Interface mutations in a minibinder designed against bacterial dihydrofolate reductase

The target is bacterial dihydrofolate reductase, the enzyme that reduces dihydrofolate to tetrahydrofolate. The site comprises a helix face and neighbouring segments, where nonpolar side chains lie among charged and polar ones.

Target sequence: MISMICAIGKNREIGFNQKLLWNLPEDMRHFVKVTSGHTVIMGEKTYQSIGKPLPNRKNIVVTLDKNFTAIGCDVRYSLEEVLSEYKNSTEEIFVIGGGTIYRLALPMADKLYLTLVDDAPEADTFFPDYAEFNQIISEEAMDNGQYKFKFVELTR

Starting binder, 70 residues: MSEEEEDEELKAMSREGLLILLLQIAFQEGDEELVDEVMRAFRRSKNKEEMLKYAKEFMRKVRERRRRRQ

The predicted pose of the binder on its target:
């Protein structure tokens, strides 16, 4: 079972100049709760942005660089091959970014965990068009005084 | 792993990566007060250096808690 998790703005904004768009620790708390104990799949740039493997999770890093190393991670070279291993699995795995990895994974994804932030900041990186995921499984609205946002779970 | 080796690994992490790491550890400790502390420290931090300083102190606290349980 292939899930994707991401915070996005009103126009699917996810990043600008390799930085996150929001200082939103409530989203990171949610991310840790949802993904803990599961396999996570990320691109090279997302791994470098974190700096280490995420604890209590199997970490898969997908890269085209055969010289790339990430101690404590499973380094792989084909996202499609990795996702095919989990397509018929009862194990839920999480694609955690970045933008290229989200775009390539979306066609194989079963479920989306989106944080919908009520903001439209300047961005150079966007989450792919997810219109096909039109069934709301869960929705929780939040307001931390600085941002209004929702945790939503979506399926096709 | 020694404290010095742990500190070097923390230095390799971004400000956000440190938040994720500390939240994971706080959840493993089963203590909501630690989770809230980590979130407050992240909000107060202005940069990676401040978050790293907090992270080192947090790791010492957790090591002490775990030592007392053994």
């Amino acid at each position: 079972m292939i899930s994707m998790i991401c915070a996005i703005g009103k126009n699917r904004e996810i990043g600008f100049n390799q930085k996150l768009l929001w200082n939103l620790p409530e989203d990171m708390r949610h991310f840790v709760k949802v993904t803990s104990g599961h396999t996570v799949i990320m691109g090279e740039k997302t791994y470098q942005s974190i700096g280490k493997p995420l604890p209590n999770r199997k970490n898969i890093v997908v890269t085209l660089d055969k010289n790339f190393t990430a101690i404590g991670c499973d380094v792989r070279y084909s996202l499609e091959e990795v996702l095919s291993e989990y397509k018929n699995s009862t194990e839920e795995i999480f694609v955690i970014g970045g933008g290229t990895i989200y775009r390539l994974a979306l066609p194989m994804a079963d479920k989306l965990y989106l944080t919908l932030v009520d903001d439209a900041p300047e961005a150079d990186t966007f989450f792919p068009d997810y219109a096909e995921f039109n069934q709301i499984i869960s929705e929780e609205a939040m307001d931390n005084g600085q941002y209004k946002f929702k945790f939503v779970e979506l399926t096709r | 792993m020694s404290e010095e080796e742990e500190d070097e690994e923390l230095k390799a992490m971004s400000r956000e990566g440190l938040l994720i790491l500390l939240l994971q550890i706080a959840f493993q400790e089963g203590d909501e007060e630690l989770v809230d502390e980590v979130m407050r420290a992240f909000r107060r931090s202005k940069n990676k250096e401040e978050m790293l300083k907090y992270a080192k102190e947090f790791m010492r606290k957790v090591r002490e808690r775990r030592r007392r349980r053994q």

All structures and binding effects here are model predictions, and experiments might show otherwise.

Initially, binder helix 2 lies against target Met28, Phe31, Val32, Leu54 and Pro55, while helix 3 covers target Pro25, Glu26 and Arg29. Helix 1 and the following loop meet the target between Ser49 and Lys52. Each mutant is made from the running best binder, initially the starting design, and compared with it.

1. The mutant carrying p.Arg15Lys and p.Arg43Met comes out behind in the prediction. Binder Arg15 in helix 2 only grazes target Asn23, and lysine finds no steady partner. In helix 3, Met43 still rests on target Pro25 but cannot keep arginine's salt bridge to target Glu26, a plausible cost. Binder Ser14 also loses its hydrogen bonds, and new polar contacts elsewhere do not compensate.

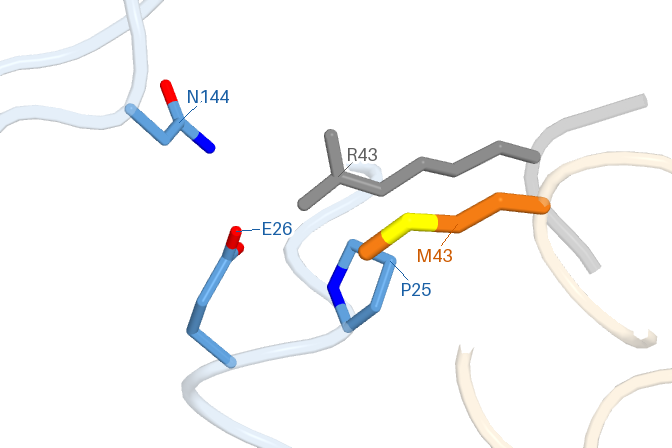
The p.Arg43Met site with target Pro25, Glu26 and Asn144, showing the old side chain in gray, the new in orange and target residues in blue. Throughout, dashed lines are the polar contacts of just the one model drawn; the text follows the consensus of the predictions, so the two can differ.

2. Combining p.Ser14Asp with p.Glu16Val is predicted to be damaging. Ser14 in the binder loop hydrogen bonds to the backbone of target Ser49 and Ile50, whereas aspartate makes no lasting contact. Val16 in helix 2 retains the packing on target Met28, so the detached loop is the more evident, though unproven, explanation.

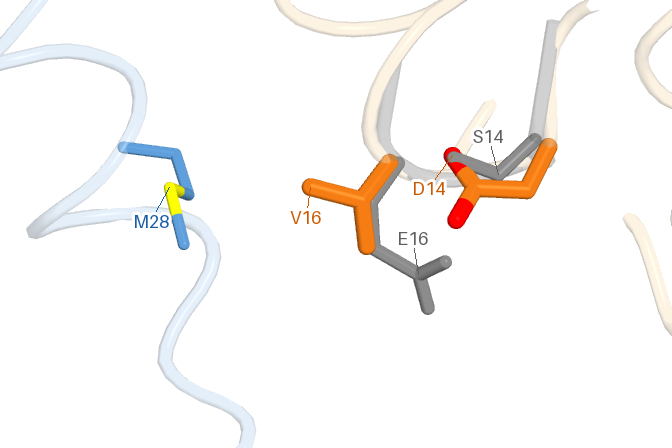
The p.Ser14Asp and p.Glu16Val sites with target Met28, the old binder superposed on the new pose.

3. With p.Met13Val and p.Glu16Lys, the binder comes out behind in the prediction. The new side chains keep their predecessors' partners, target Lys52 and Met28 respectively. The cost may be indirect, since binder Ser14 loses its backbone bond to target Ile50, and binder Leu23 and Gln24 withdraw from target Met28 and Asn56.

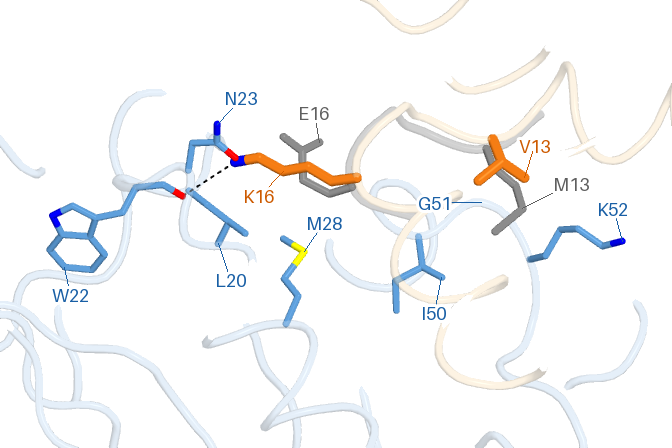
The p.Glu16Lys and p.Met13Val sites among target residues including Asn23, Met28 and Lys52.

4. The pair p.Leu19Val and p.Ile20Glu is predicted to be severely damaging. In the running best, these helix 2 residues share target Met28, with Leu19 also reaching target Pro25 and Ile20 reaching target Phe31, Val32 and Leu54. The mutant cannot be placed reliably. Shortening one side chain and charging the other probably suits this nonpolar patch poorly.

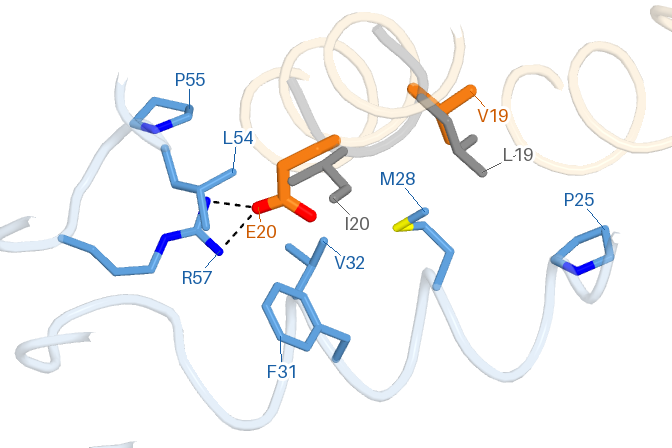
The p.Ile20Glu and p.Leu19Val sites with target Pro25, Met28, Phe31, Val32 and Leu54.

5. Introducing p.Gln24Leu and p.Gln28Ser into helix 2 is predicted to be damaging. Leucine preserves packing on target Val32 and Pro55 but lacks the amide through which Gln24 hydrogen bonds to target Ser36 and Arg57. Binder position 28 hardly meets target Asn56 in either form. The missing amide may explain the result, although the binder loop also loses contacts.

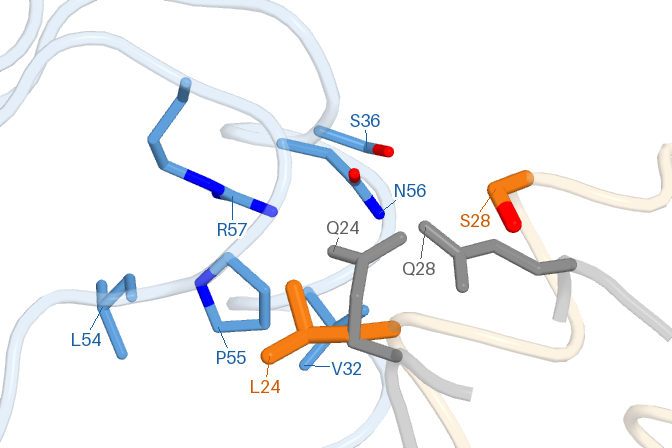
The p.Gln24Leu and p.Gln28Ser sites with target Val32, Ser36, Pro55, Asn56 and Arg57.

6. The mutations p.Met13Gln and p.Phe42Thr are predicted to be tolerated, leaving the mutant about level with the running best. Gln13 lies against target Lys52 as methionine does, and Thr42 in helix 3 keeps phenylalanine's contact with target Pro25. An aromatic ring thus seems dispensable here. Neither mutation is carried forward.

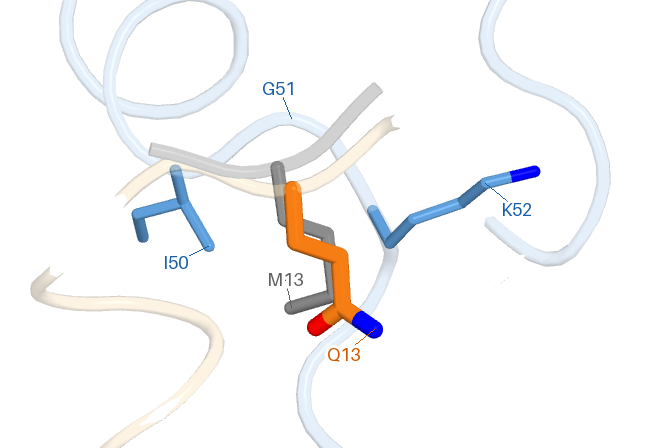
The p.Met13Gln site beside target Ile50, Gly51 and Lys52.

7. The mutant with p.Ile20Thr and p.Asp36Lys comes out far behind in the prediction, and its placement is uncertain. Threonine offers a smaller, more polar side chain to the patch around target Met28 and Leu54 that Ile20 occupies. Binder Asp36 in helix 3 has no steady contact, but lysine there might repel target Arg29, so either mutation could contribute.

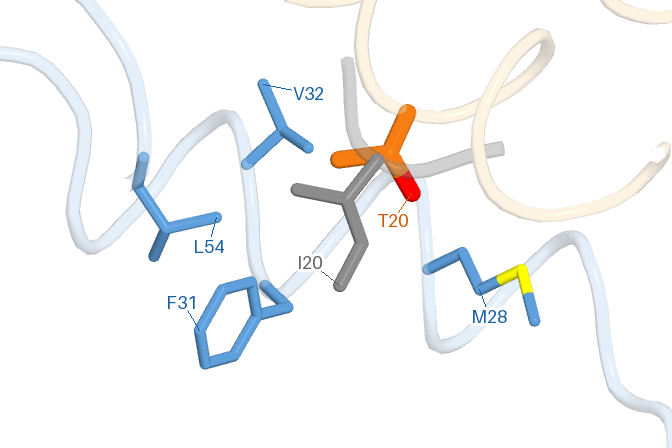
The p.Ile20Thr site with target Met28, Phe31, Val32 and Leu54.

8. Together, p.Ala12Gly and p.Phe27Tyr are predicted to be damaging. Binder position 12 only brushes target Gly51 before and after, though glycine may loosen helix 1. In helix 2, Phe27 covers target Val32 and Lys33, while tyrosine keeps only Lys33. Binder Ile20 and Leu23 also leave target Met28, suggesting that the helix sits less snugly.

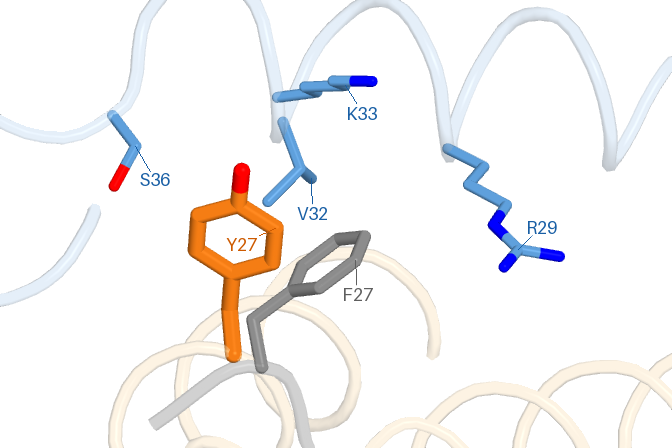
The p.Phe27Tyr site with target Arg29, Val32, Lys33 and Ser36.

9. The combination of p.Leu23Ile and p.Phe42Arg is predicted to be strongly damaging. Binder Leu23 normally nestles among target Met28, Arg29 and Val32, and Phe42 lies on target Pro25. No dependable complex emerges for the mutant. Branching close to the helix backbone at 23, or a charge against the target proline, could be responsible.

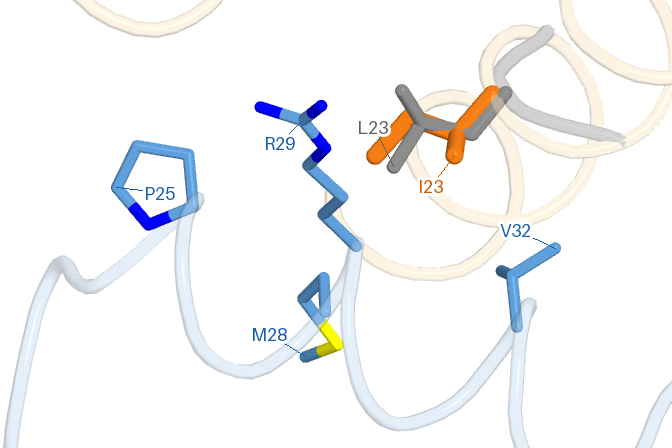
The p.Leu23Ile site with target Pro25, Met28, Arg29 and Val32, the mutant superposed on the earlier design's pose.

10. A binder bearing p.Met13Ile and p.Arg43Ala comes out far behind in the prediction. Its position on the target is unresolved, so new contacts cannot be read. Alanine cannot form the salt bridge from binder Arg43 to target Glu26, and branched isoleucine may fit beside target Lys52 less readily than flexible methionine.

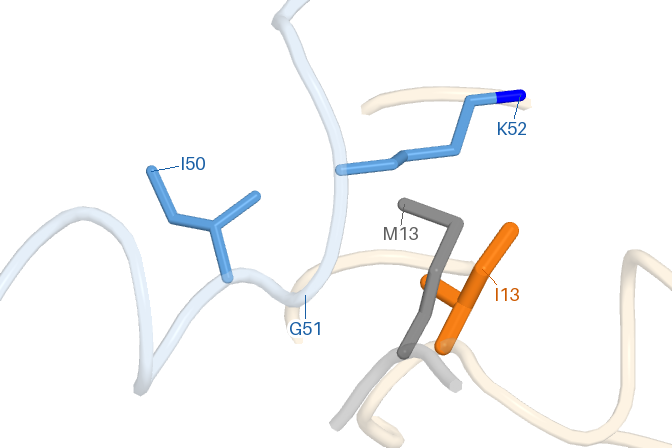
The p.Met13Ile site beside target Ile50, Gly51 and Lys52.

11. Pairing p.Ala12Ser with p.Phe27Trp is predicted to be highly damaging, and yields no trustworthy binding mode. Binder Ala12 scarcely reaches target Gly51, whereas Phe27 sits directly on target Val32 and Lys33. Tryptophan may be too bulky for that position, although an effect of serine on helix 1 cannot be excluded.

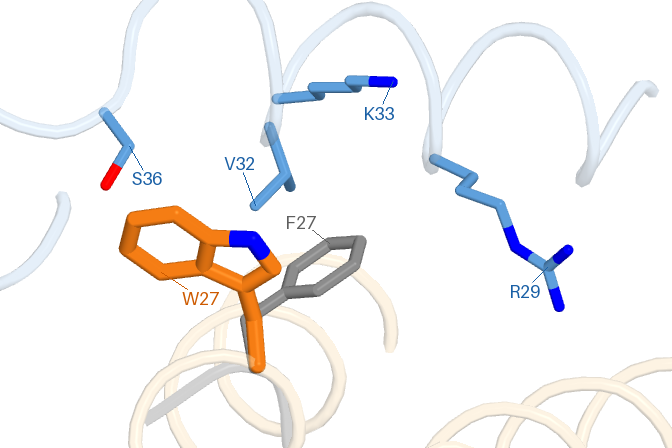
The p.Phe27Trp site with target Arg29, Val32, Lys33 and Ser36.

12. The adjacent mutations p.Ser14His and p.Arg15Asn come out far behind in the prediction, with no reliable placement. Binder Arg15 has little contact with target Asn23 to lose. The likelier problem is that histidine, much larger than serine, cannot reproduce the close hydrogen bonding to the backbone of target Ser49 and Ile50.

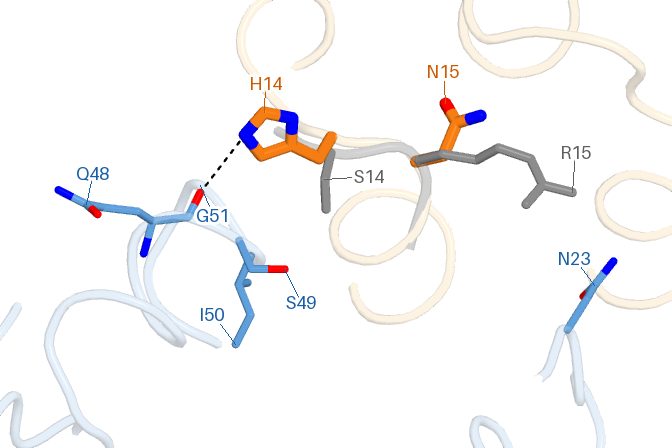
The p.Ser14His and p.Arg15Asn sites with target Asn23 and Gln48 through Gly51.

13. The mutant carrying p.Met13Arg and p.Phe27Met comes out far ahead in the prediction. Arg13 in the binder loop preserves methionine's packing on target Lys52 and adds a hydrogen bond to the backbone of target Pro53. In helix 2, Met27 lies on target Arg29 and Val32, where phenylalanine meets Val32 and Lys33. An extra loop anchor and a more adaptable nonpolar side chain may both help, but their shares cannot be separated. This mutant becomes the running best.

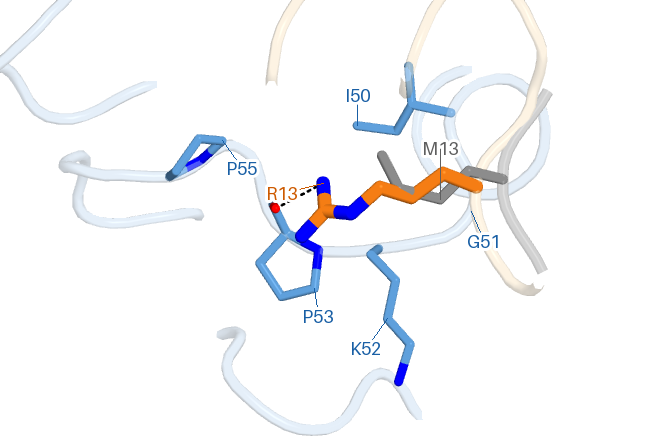
The p.Met13Arg site with target Ile50, Gly51, Lys52, Pro53 and Pro55.

14. Adding p.Glu9Asp and p.Phe42Tyr is predicted to be advantageous. In the running best, Glu9 of helix 1 both lies against target Lys52 and forms a salt bridge with it, and the shorter aspartate keeps just the bridge. Tyr42 rests on target Pro25 as phenylalanine does. These contacts do not explain the gain. Both mutations join the running best.

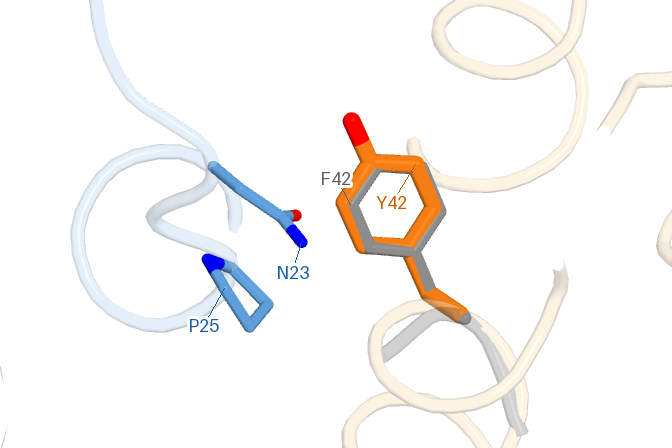
The p.Phe42Tyr site beside target Asn23 and Pro25.

15. The pair p.Ile20Ala and p.Glu32Phe is predicted to be severely damaging, and leaves the complex poorly defined. Alanine removes most of the side chain with which binder Ile20 meets target Met28 and Leu54. Phenylalanine removes the helix 3 charge that pairs with target Arg29. Either loss could matter.

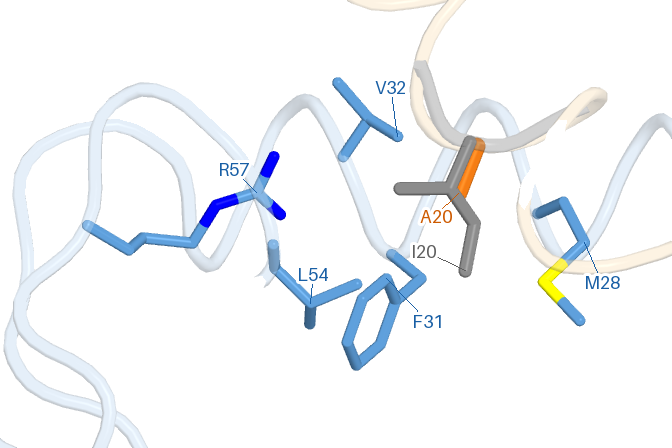
The p.Ile20Ala site with target Met28, Phe31, Val32 and Leu54, the mutant superposed on the earlier design's pose.

16. With p.Leu23Val and p.Gln24Thr, the binder comes out far behind in the prediction. Val23 touches target Val32 in place of Met28 and Arg29. Thr24 retains target Pro55 and the hydrogen bond to Arg57, but loses Val32 and the bond to Ser36. Both replacements are shorter and beta-branched, which probably limits their reach and suits helix 2 less well.

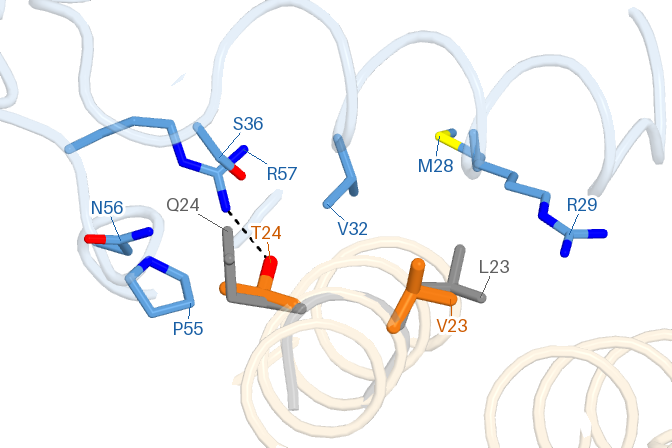
The p.Gln24Thr and p.Leu23Val sites with target Met28, Arg29, Val32, Ser36, Pro55 and Arg57.

17. Combining p.Leu19Phe with p.Arg43Ile is predicted to be strongly damaging. Phe19 keeps leucine's partners, target Pro25 and Met28. Ile43 stays on target Pro25 but gives up arginine's salt bridge to Glu26 and hydrogen bond to Gln146. That polar loss is the clearest candidate, though the added bulk at binder position 19 may also count.

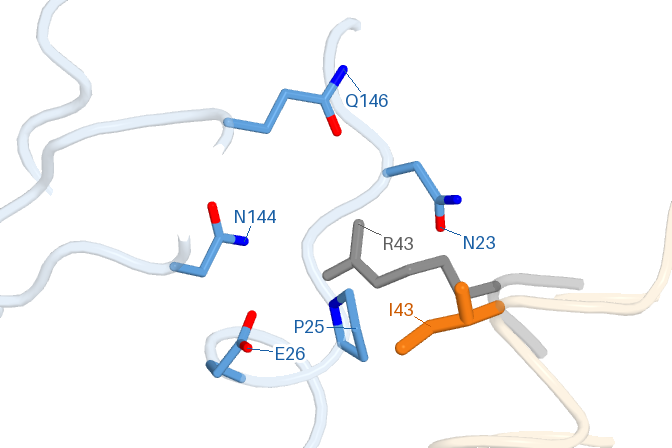
The p.Arg43Ile site with target Asn23, Pro25, Glu26, Asn144 and Gln146.

18. The mutant with p.Leu19Ala and p.Ile20Glu comes out far behind in the prediction. Ala19 loses target Pro25 and only skims Met28. Glu20 leaves target Leu54 and lies against Met28, Phe31 and Val32, nonpolar surroundings where a carboxylate is probably costly despite the contact. Binder Gln24 also loses its hydrogen bond to target Arg57.

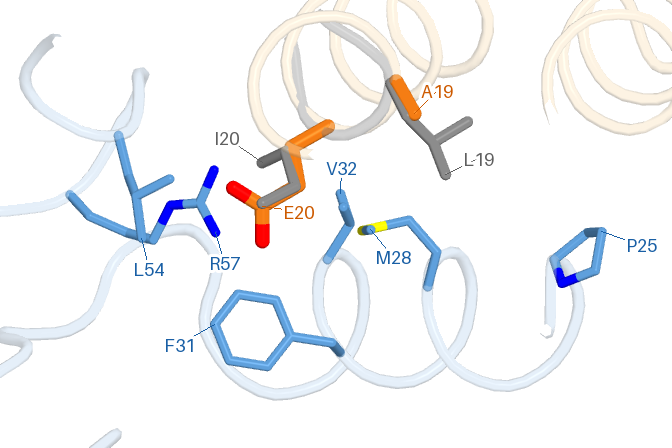
The p.Ile20Glu and p.Leu19Ala sites with target Pro25, Met28, Phe31, Val32, Leu54 and Arg57.

19. Together, p.Leu21Val and p.Arg43Met are predicted to be damaging. Val21 in helix 2 maintains leucine's contact with target Pro55, although binder Gln24 loses its own. Met43 lies on target Asn23 and Pro25 without arginine's links to Glu26 and Gln146. New packing and hydrogen bonding between binder Tyr42 and target Asn23 apparently fail to offset these losses.

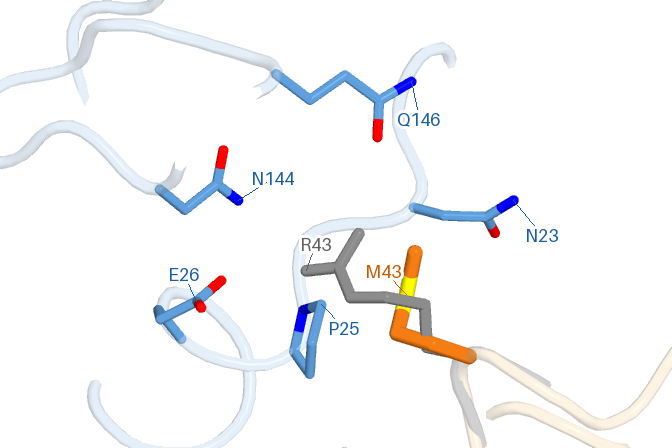
The p.Arg43Met site with target Asn23, Pro25, Glu26, Asn144 and Gln146.

The best design overall is mutant 14, which carries p.Glu9Asp, p.Met13Arg, p.Phe27Met and p.Phe42Tyr. It comes out far ahead of the starting design in the prediction, and its interface is modelled with confidence.

Final binder sequence: MSEEEEDEDLKARSREGLLILLLQIAMQEGDEELVDEVMRAYRRSKNKEEMLKYAKEFMRKVRERRRRRQ

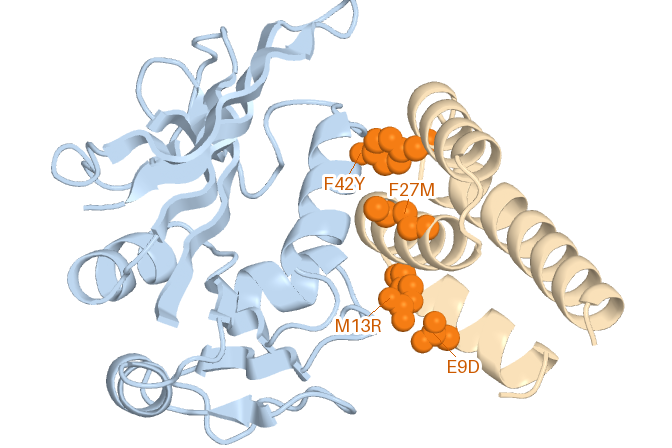
The whole final complex, with the target pale blue, the binder pale orange and side chains that differ from the start as orange spheres.

Because the mutations come in pairs, preferences at single positions remain inferences. At the centre, the predictions favor medium-sized aliphatic side chains on binder helix 2, with Leu19, Ile20 and Leu23 covering target Met28 and its surroundings. Every mutant that alters one of them falls far behind. Beside them, binder Gln24 supplies an amide long enough to reach target Ser36 and Arg57. Flexible methionine appears to suit binder position 27, over target Val32, better than tyrosine or tryptophan.

Around this core, the predictions favor matched polar partners. On one side, binder Asp9 pairs with target Lys52, the long Arg13 reaches the backbone of target Pro53, and the small Ser14 bonds to the backbone of target Ser49 and Ile50. On the other, binder Glu32 pairs with target Arg29, and Arg43 engages target Glu26 and Gln146. Binder position 42 accepts several uncharged side chains against target Pro25, with tyrosine in the best design. The predictions disfavor shrinking the core or making it polar, placing beta-branched residues at binder positions 13, 23 or 24, and giving up Ser14 or Arg43, even when new contacts appear elsewhere.